# A nanobody against archaeal ribosomal protein L30

A phenylalanine on one of the target's helices, next to a valine and near two leucines, marked a greasy patch in an otherwise highly charged site. The target was 50S ribosomal protein L30 from Candidatus Woesearchaeota, and the binder was a nanobody, numbered here sequentially along its chain.

Target sequence: MAKKQKAQDQQVVGEDSTLKELRQKITDNKVVLGTERVLKALREQAVERVLVARNCPDQIRNDLVHYAALVNIPIITLGLNNEELGVFCKKNFFVSVLATQ

Starting nanobody: QVQLVESGGSLVQPGGSLRLSCAASGRAYLLKIMGWFRQAPGKEREFVAAIRLSSGSTNYADSAKGRFTLSRDNTKNTVYLQMNSLKPDDTAVYYCAADIIYLTEYGEEEFEYWGQGTQVTVSS

Co-folded model of the target and the binder:
């Protein structure tokens, strides 16, 4: 059995669990990328949670907060900017908004 | 978008030393962590060491502590594993690993990017 080494750097606690879960959802093809697609998915009540890049524009974030609240869906702000989140999602474009399903 | 290439593996005698290198290319500027795993014949791939690229903070497996030193050169997007006092038990393929996020566990399934490996053989 492979042994896992736990991190000894205290600066990485917390966000890693959120990103690990997101990485699994990406692998399982259970994510929706992009503001319009996320808003549609929220209206259809097909969203577990919404995640936004650190630099997500306020206008977009405010719209998401409004609609996610109507269906009681949490919004998480990630420490990744939109370039990093794009690479994290294995896309050749920037990602500011996504939802898990 | 990130490629890792290891180098430096060779045959050495017990008690010898060896330095492995791993160079990152592509969007290497996004990397947060780089490290090393190894896999001996018939065994699971195991963690050896990792370094947080921004701070230089290191973590070592118990088998590596005191004998191996991981360092970085951020201007070359390269990390180095200095291995001293090598033993036959250190014989393995050594793999470079990296990720664009910080990790709380250093299992092989946690790292996104991998090199192809470099063989280290410690034998009389």

The target's patch comprised F88, V87, L19 and L80. Around it lay basic K20, R23 and K90, acidic D16, E83 and E84, and a polar N-terminal segment that included K4 through Q11. All structures and binding effects described here came from computation, and none from experiment. A script chose the substitutions, and each variant was built on and compared with the best design so far, called the incumbent.

## Contacts around the binding loops

The first variant was R52T+E110D. Binder R52, in CDR2, had formed a salt bridge with target D9, while E110, in CDR3, had paired with target K4 and K20 and made a backbone hydrogen bond to R23. The variant outperformed the start in silico and became the incumbent. T52 hydrogen-bonded to D9, D110 kept the lysine salt bridges, and binder S54 and S57 gained contacts with target Q11 and D9. Shorter side chains may have let the loops settle closer, though neither substitution could be credited alone.

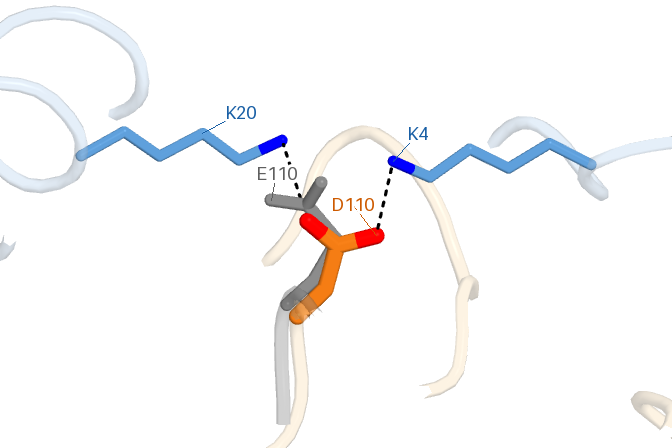
E110D beside target K4 and K20, with the old side chain in gray, the new one in orange and target residues in blue. In every panel, a dashed line is a polar contact in that particular model; the description keeps to bonds found in a majority of the models.

I100L+Y106F altered CDR3, where I100 had rested against target V87 and F88, and Y106 had lain along target Q5, K6 and A7, bonding backbone to backbone with Q5. The pair was computed to be strongly unfavorable, and no reliable binding mode emerged. Either isoleucine's branching pattern or tyrosine's hydroxyl may have mattered, conservative as both changes looked.

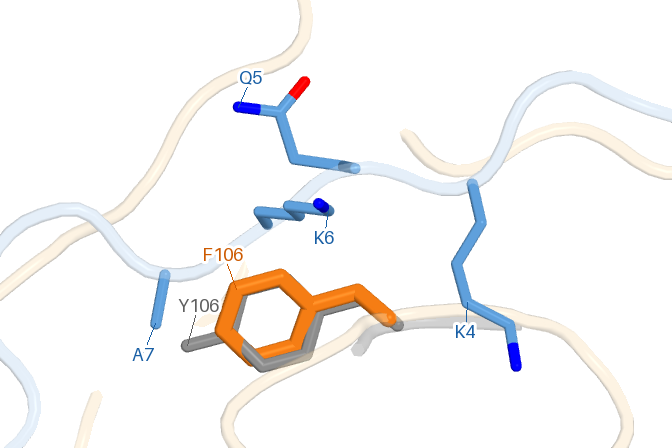
Y106F beside target K4, Q5, K6 and A7.

In S54R+I101P, the binder gave up a serine hydrogen-bonded to target Q11 and a CDR3 isoleucine touching target L19 and F88. This variant was inferior by the score. R54 found no lasting partner, and although P101 still met L19 and F88, neighboring I100 left F88 for E84. Proline's constrained backbone may have displaced that hydrophobic neighbor.

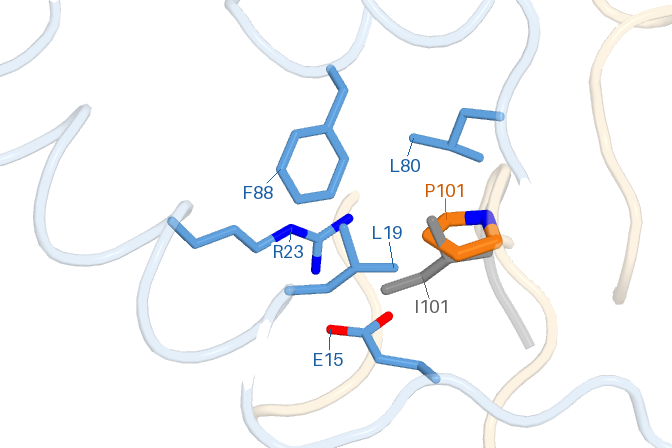
I101P near target L19, R23, L80 and F88.

R27H replaced a CDR1 arginine that had formed a salt bridge with target E83 and leaned on V87. It was computed to be favorable and was carried forward. H27 kept only the V87 contact, but binder Q1 now hydrogen-bonded to the V87 backbone and touched target K90, while CDR2 lost hydrogen bonds to D9 and Q11. A compact ring probably left room for the nanobody's N-terminus, and an exposed salt bridge can be worth little in water.

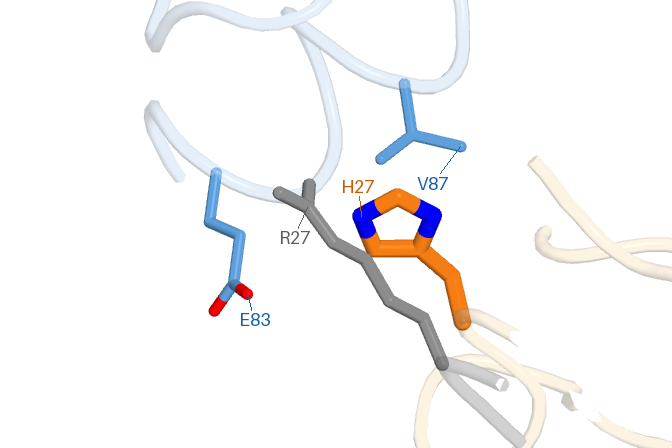
R27H beside target E83 and V87.

E109D shortened a CDR3 glutamate paired with target K4. The result was essentially unchanged by the score, so the incumbent kept E109. The aspartate made the same salt bridge, presumably because a flexible lysine could accommodate either length.

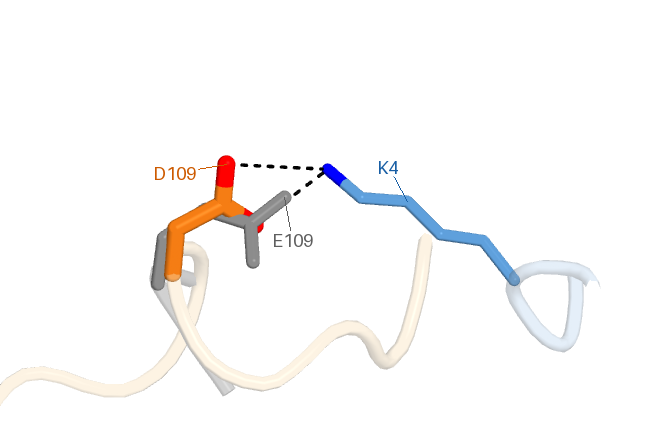
E109D beside target K4.

## CDR3 and the helical face

D99G+I101R changed a binder aspartate paired with target R23 and the isoleucine lying against target L19, R23 and F88. It underperformed badly in silico. G99 made no stable contact, and R101, though touching L80 and F88, brought positive charge close to R23. Removing an acid while adding a base probably turned local attraction into repulsion.

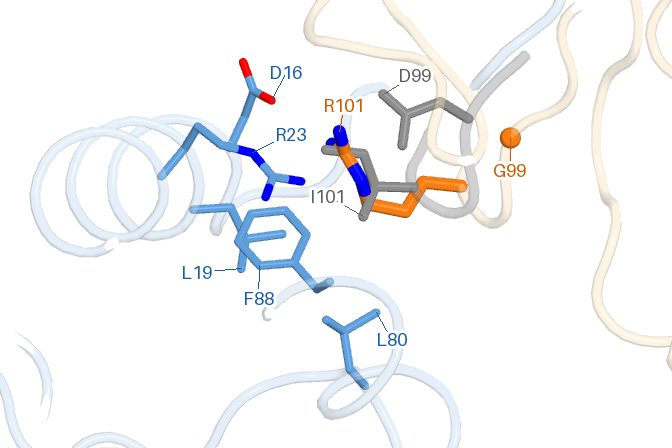
D99G+I101R near target L19, R23, L80 and F88.

E112R reversed the charge of a CDR3 glutamate that had bridged target R23 and K90. On its own, this substitution was far inferior by the score. R112 still lay against both residues, now as a like charge. With the partners unchanged, electrostatic repulsion was the natural explanation.

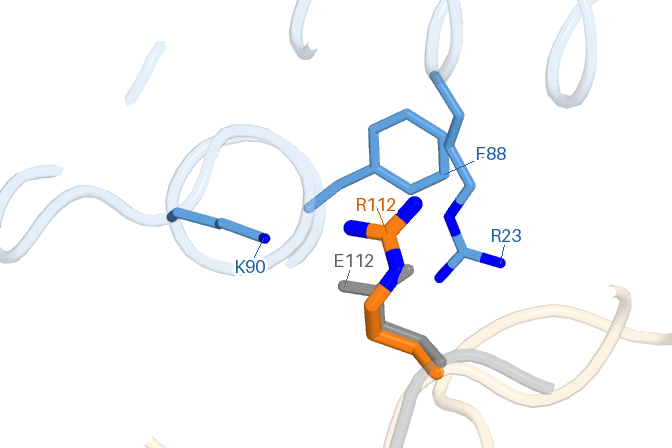
E112R beside target R23, F88 and K90.

Y29H+I101K combined a change in CDR1, where Y29 had touched and hydrogen-bonded to target E83, with another replacement of the isoleucine at target L19, R23 and F88. The combination was computed to be highly unfavorable, and the nanobody could not be placed with confidence. Lysine would plausibly suit a greasy spot beside an arginine poorly, but the loss of the tyrosine may also have contributed.

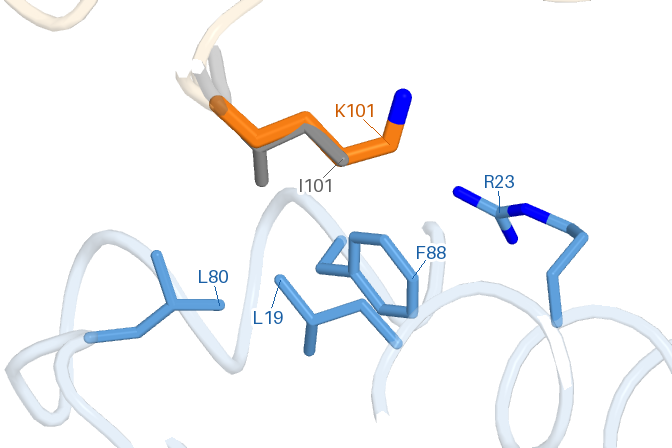
I101K near target L19, R23, L80 and F88.

I100R put arginine in place of the binder isoleucine covering target V87 and F88. It underperformed by a wide margin in silico, leaving the binding geometry uncertain. A long, charged side chain was probably hard to accommodate on a nonpolar surface with target R23 and K90 nearby.

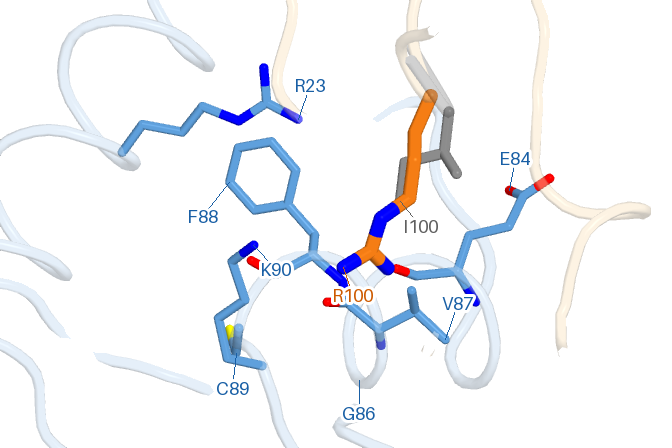
I100R laid onto the incumbent's pose, near target R23, E84, V87, F88 and K90.

## CDR1 and the target's N-terminal segment

L30I+Y106R changed the CDR1 leucine that had nestled against target E83, E84 and V87, along with the tyrosine lying on target Q5 and A7. This variant was markedly inferior by the score and yielded no trustworthy pose. Branching nearer the backbone at position 30, or positive charge near the target's N-terminal lysines, could have been responsible.

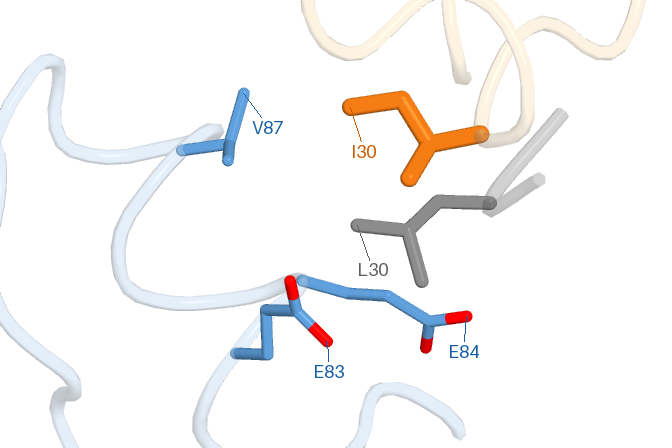
L30I beside target E83, E84 and V87.

Y106N+D110G replaced the same tyrosine, with its backbone bond to target Q5, and the aspartate paired with target K4 and K20. It was computed to be unfavorable. Neither new residue held a persistent contact, and the nanobody shifted, losing contacts from its F47, Y102 and T104 to target Q5, V12 and A7. Binder E105 picked up K20, but that apparently did not make up for the looser hold on the N-terminal segment.

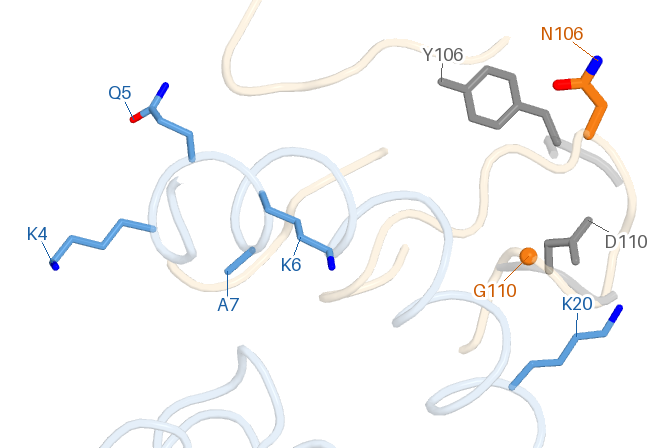
Y106N+D110G near target K4, Q5, A7 and K20.

Y29F+Y106G removed the hydroxyl from the binder tyrosine bonded to target E83 and the whole side chain from the one on target Q5 and A7. The pair underperformed severely in silico. F29 touched E83 without a hydrogen bond, G106 had no consistent partner, and binder T104 lost its backbone bond to A7. Glycine's flexibility may have loosened the backbone pairing, with the missing hydroxyl a possible further cost.

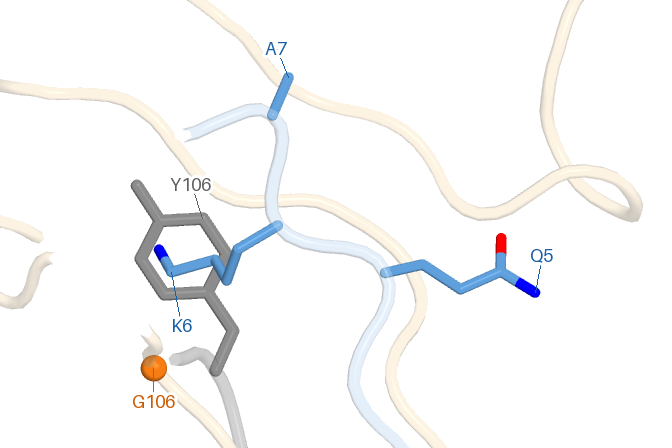
Y106G beside target Q5, K6 and A7.

N59G+Y106A trimmed a CDR2 asparagine that had touched target Q8, together with that tyrosine on Q5 and A7. The variant was inferior by the score. G59 only grazed target K6, and A106 kept the backbone bond to Q5 but lost the side-chain packing, while the bond from binder T104 to A7 again disappeared. The tyrosine may have helped align this stretch, although it was never changed alone.

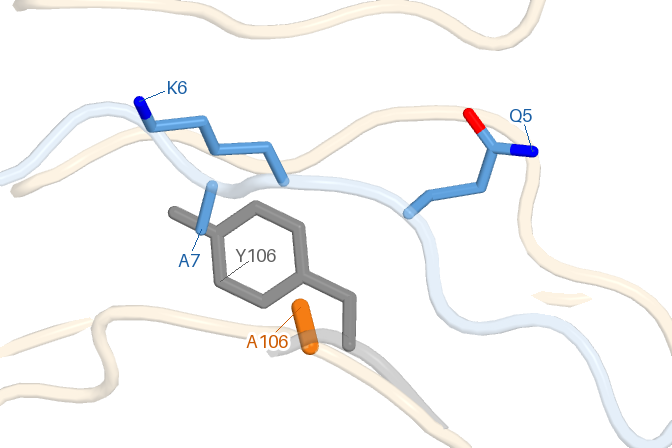
Y106A beside target Q5, K6 and A7.

## The middle of CDR3 and its surroundings

L103F+T104S changed adjacent CDR3 residues. L103 had only brushed target A7, V12 and D16, whereas T104 had touched V12 and D16 and hydrogen-bonded to D16 and the A7 backbone. The variant was superior by the score and became the incumbent. F103 lay against target D16, L19 and K20, S104 preserved the hydrogen bonds, and binder Y102 left V12 and gained contacts with A7 and D9. The ring probably filled underused space along the helix, though serine's smaller size may also have helped.

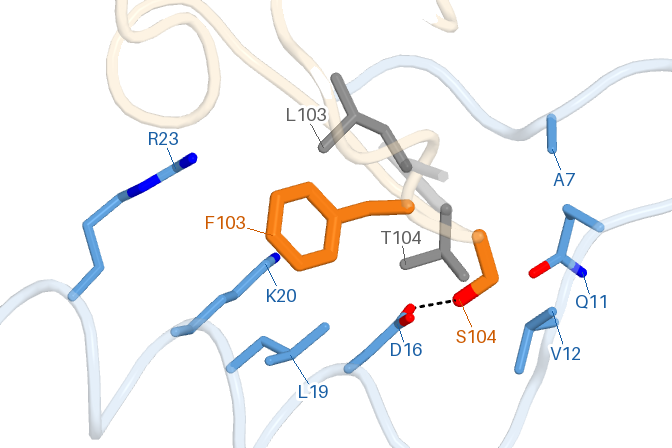
L103F+T104S near target A7, V12, D16, L19 and K20.

I101F+S104N enlarged both the binder isoleucine, now against target L19, L80 and F88, and the serine bonded to target A7 and D16. It was computed to be very unfavorable. The pose moved, F101 retained only L19, and N104 had no dependable contact. Either larger side chain may have been too much for a closely fitted loop.

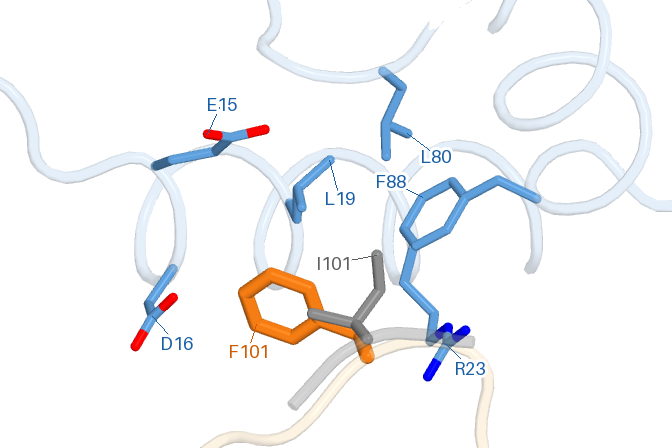
I101F near target L19, R23, L80 and F88.

I100W+E112Q replaced the binder isoleucine on target V87 and F88 and the glutamate paired with target R23 and K90. This variant proved far inferior by the score. W100 touched E84, V87 and F88, but the nanobody shifted and its Y29 lost E83. Q112 touched R23 and hydrogen-bonded to K90 without forming salt bridges. Excess bulk and lost charge were both plausible causes.

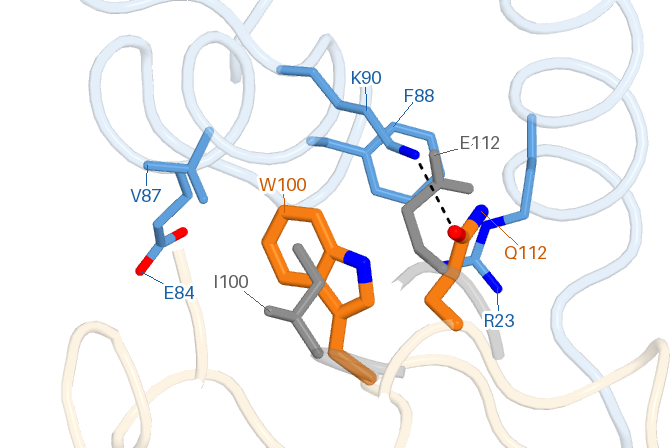
I100W+E112Q near target R23, E84, V87, F88 and K90.

T52R+Y102N restored the CDR2 arginine in place of a threonine that had scarcely reached target D9. It also replaced a CDR3 tyrosine that had touched target A7 and Q11 and hydrogen-bonded to D9 and the Q8 backbone. The variant performed about equally in silico and was not adopted. R52 met A7, N102 only skimmed Q11, and binder D110 gained a backbone hydrogen bond to target R23. Gains may have offset losses, or the tyrosine's contacts may have been worth little.

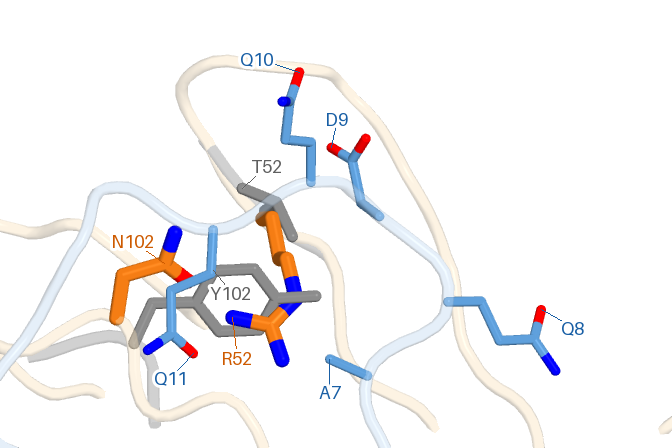
T52R+Y102N near target A7, Q8, D9 and Q11.

L30A cut back the CDR1 leucine lying against target E83, E84 and V87. It underperformed heavily in silico. A30 reached only V87, suggesting that leucine had contributed by covering the valine and the nonpolar stems of the glutamates together.

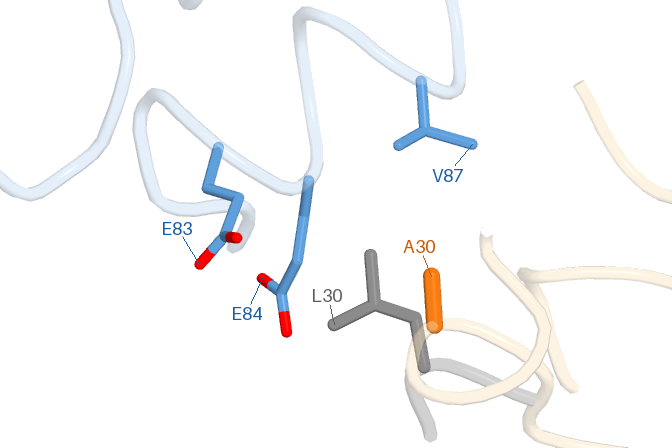
L30A beside target E83, E84 and V87.

## The whole interface

The best design overall carried R27H+R52T+L103F+T104S+E110D. It was far superior to the start by the score, and its interface was predicted with confidence.

Final nanobody: QVQLVESGGSLVQPGGSLRLSCAASGHAYLLKIMGWFRQAPGKEREFVAAITLSSGSTNYADSAKGRFTLSRDNTKNTVYLQMNSLKPDDTAVYYCAADIIYFSEYGEEDFEYWGQGTQVTVSS

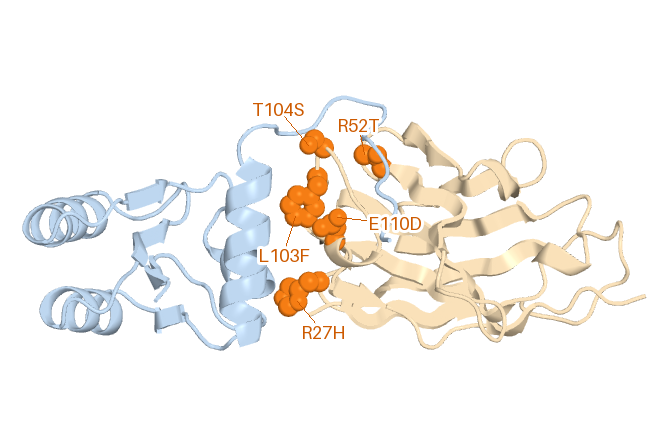
The whole final complex, with the target in pale blue, the binder in pale orange and side chains that differ from the start as orange spheres.

The predictions favored medium-sized aliphatic side chains on the target's hydrophobic patch: binder L30 against E83, E84 and V87, I100 against V87 and F88, and I101 against L19, L80 and F88. Single substitutions supported this at positions 30 and 100, whereas the evidence at 101 came from pairs. They also favored compact H27 beside target V87, and aromatic F103 together with small, hydrogen-bonding S104 near target D16.

Around the patch, the predictions favored acids facing the target's bases, most clearly binder E112 at R23 and K90. Paired changes were consistent with a similar need for D99 at R23 and an acid at 110 for K4 and K20, while either acid served at 109. Binder Y106 along target Q5 and Y29 at target E83 appeared worth keeping, although neither was tested alone.

The changes to avoid, by these predictions, were positive charge at binder positions 100 and 112 and truncation of L30. Less certainly, the same held for charge or proline at 101, large aromatics at 100 or 101, and substitutions that loosened CDR3's backbone pairing with target Q5 and A7.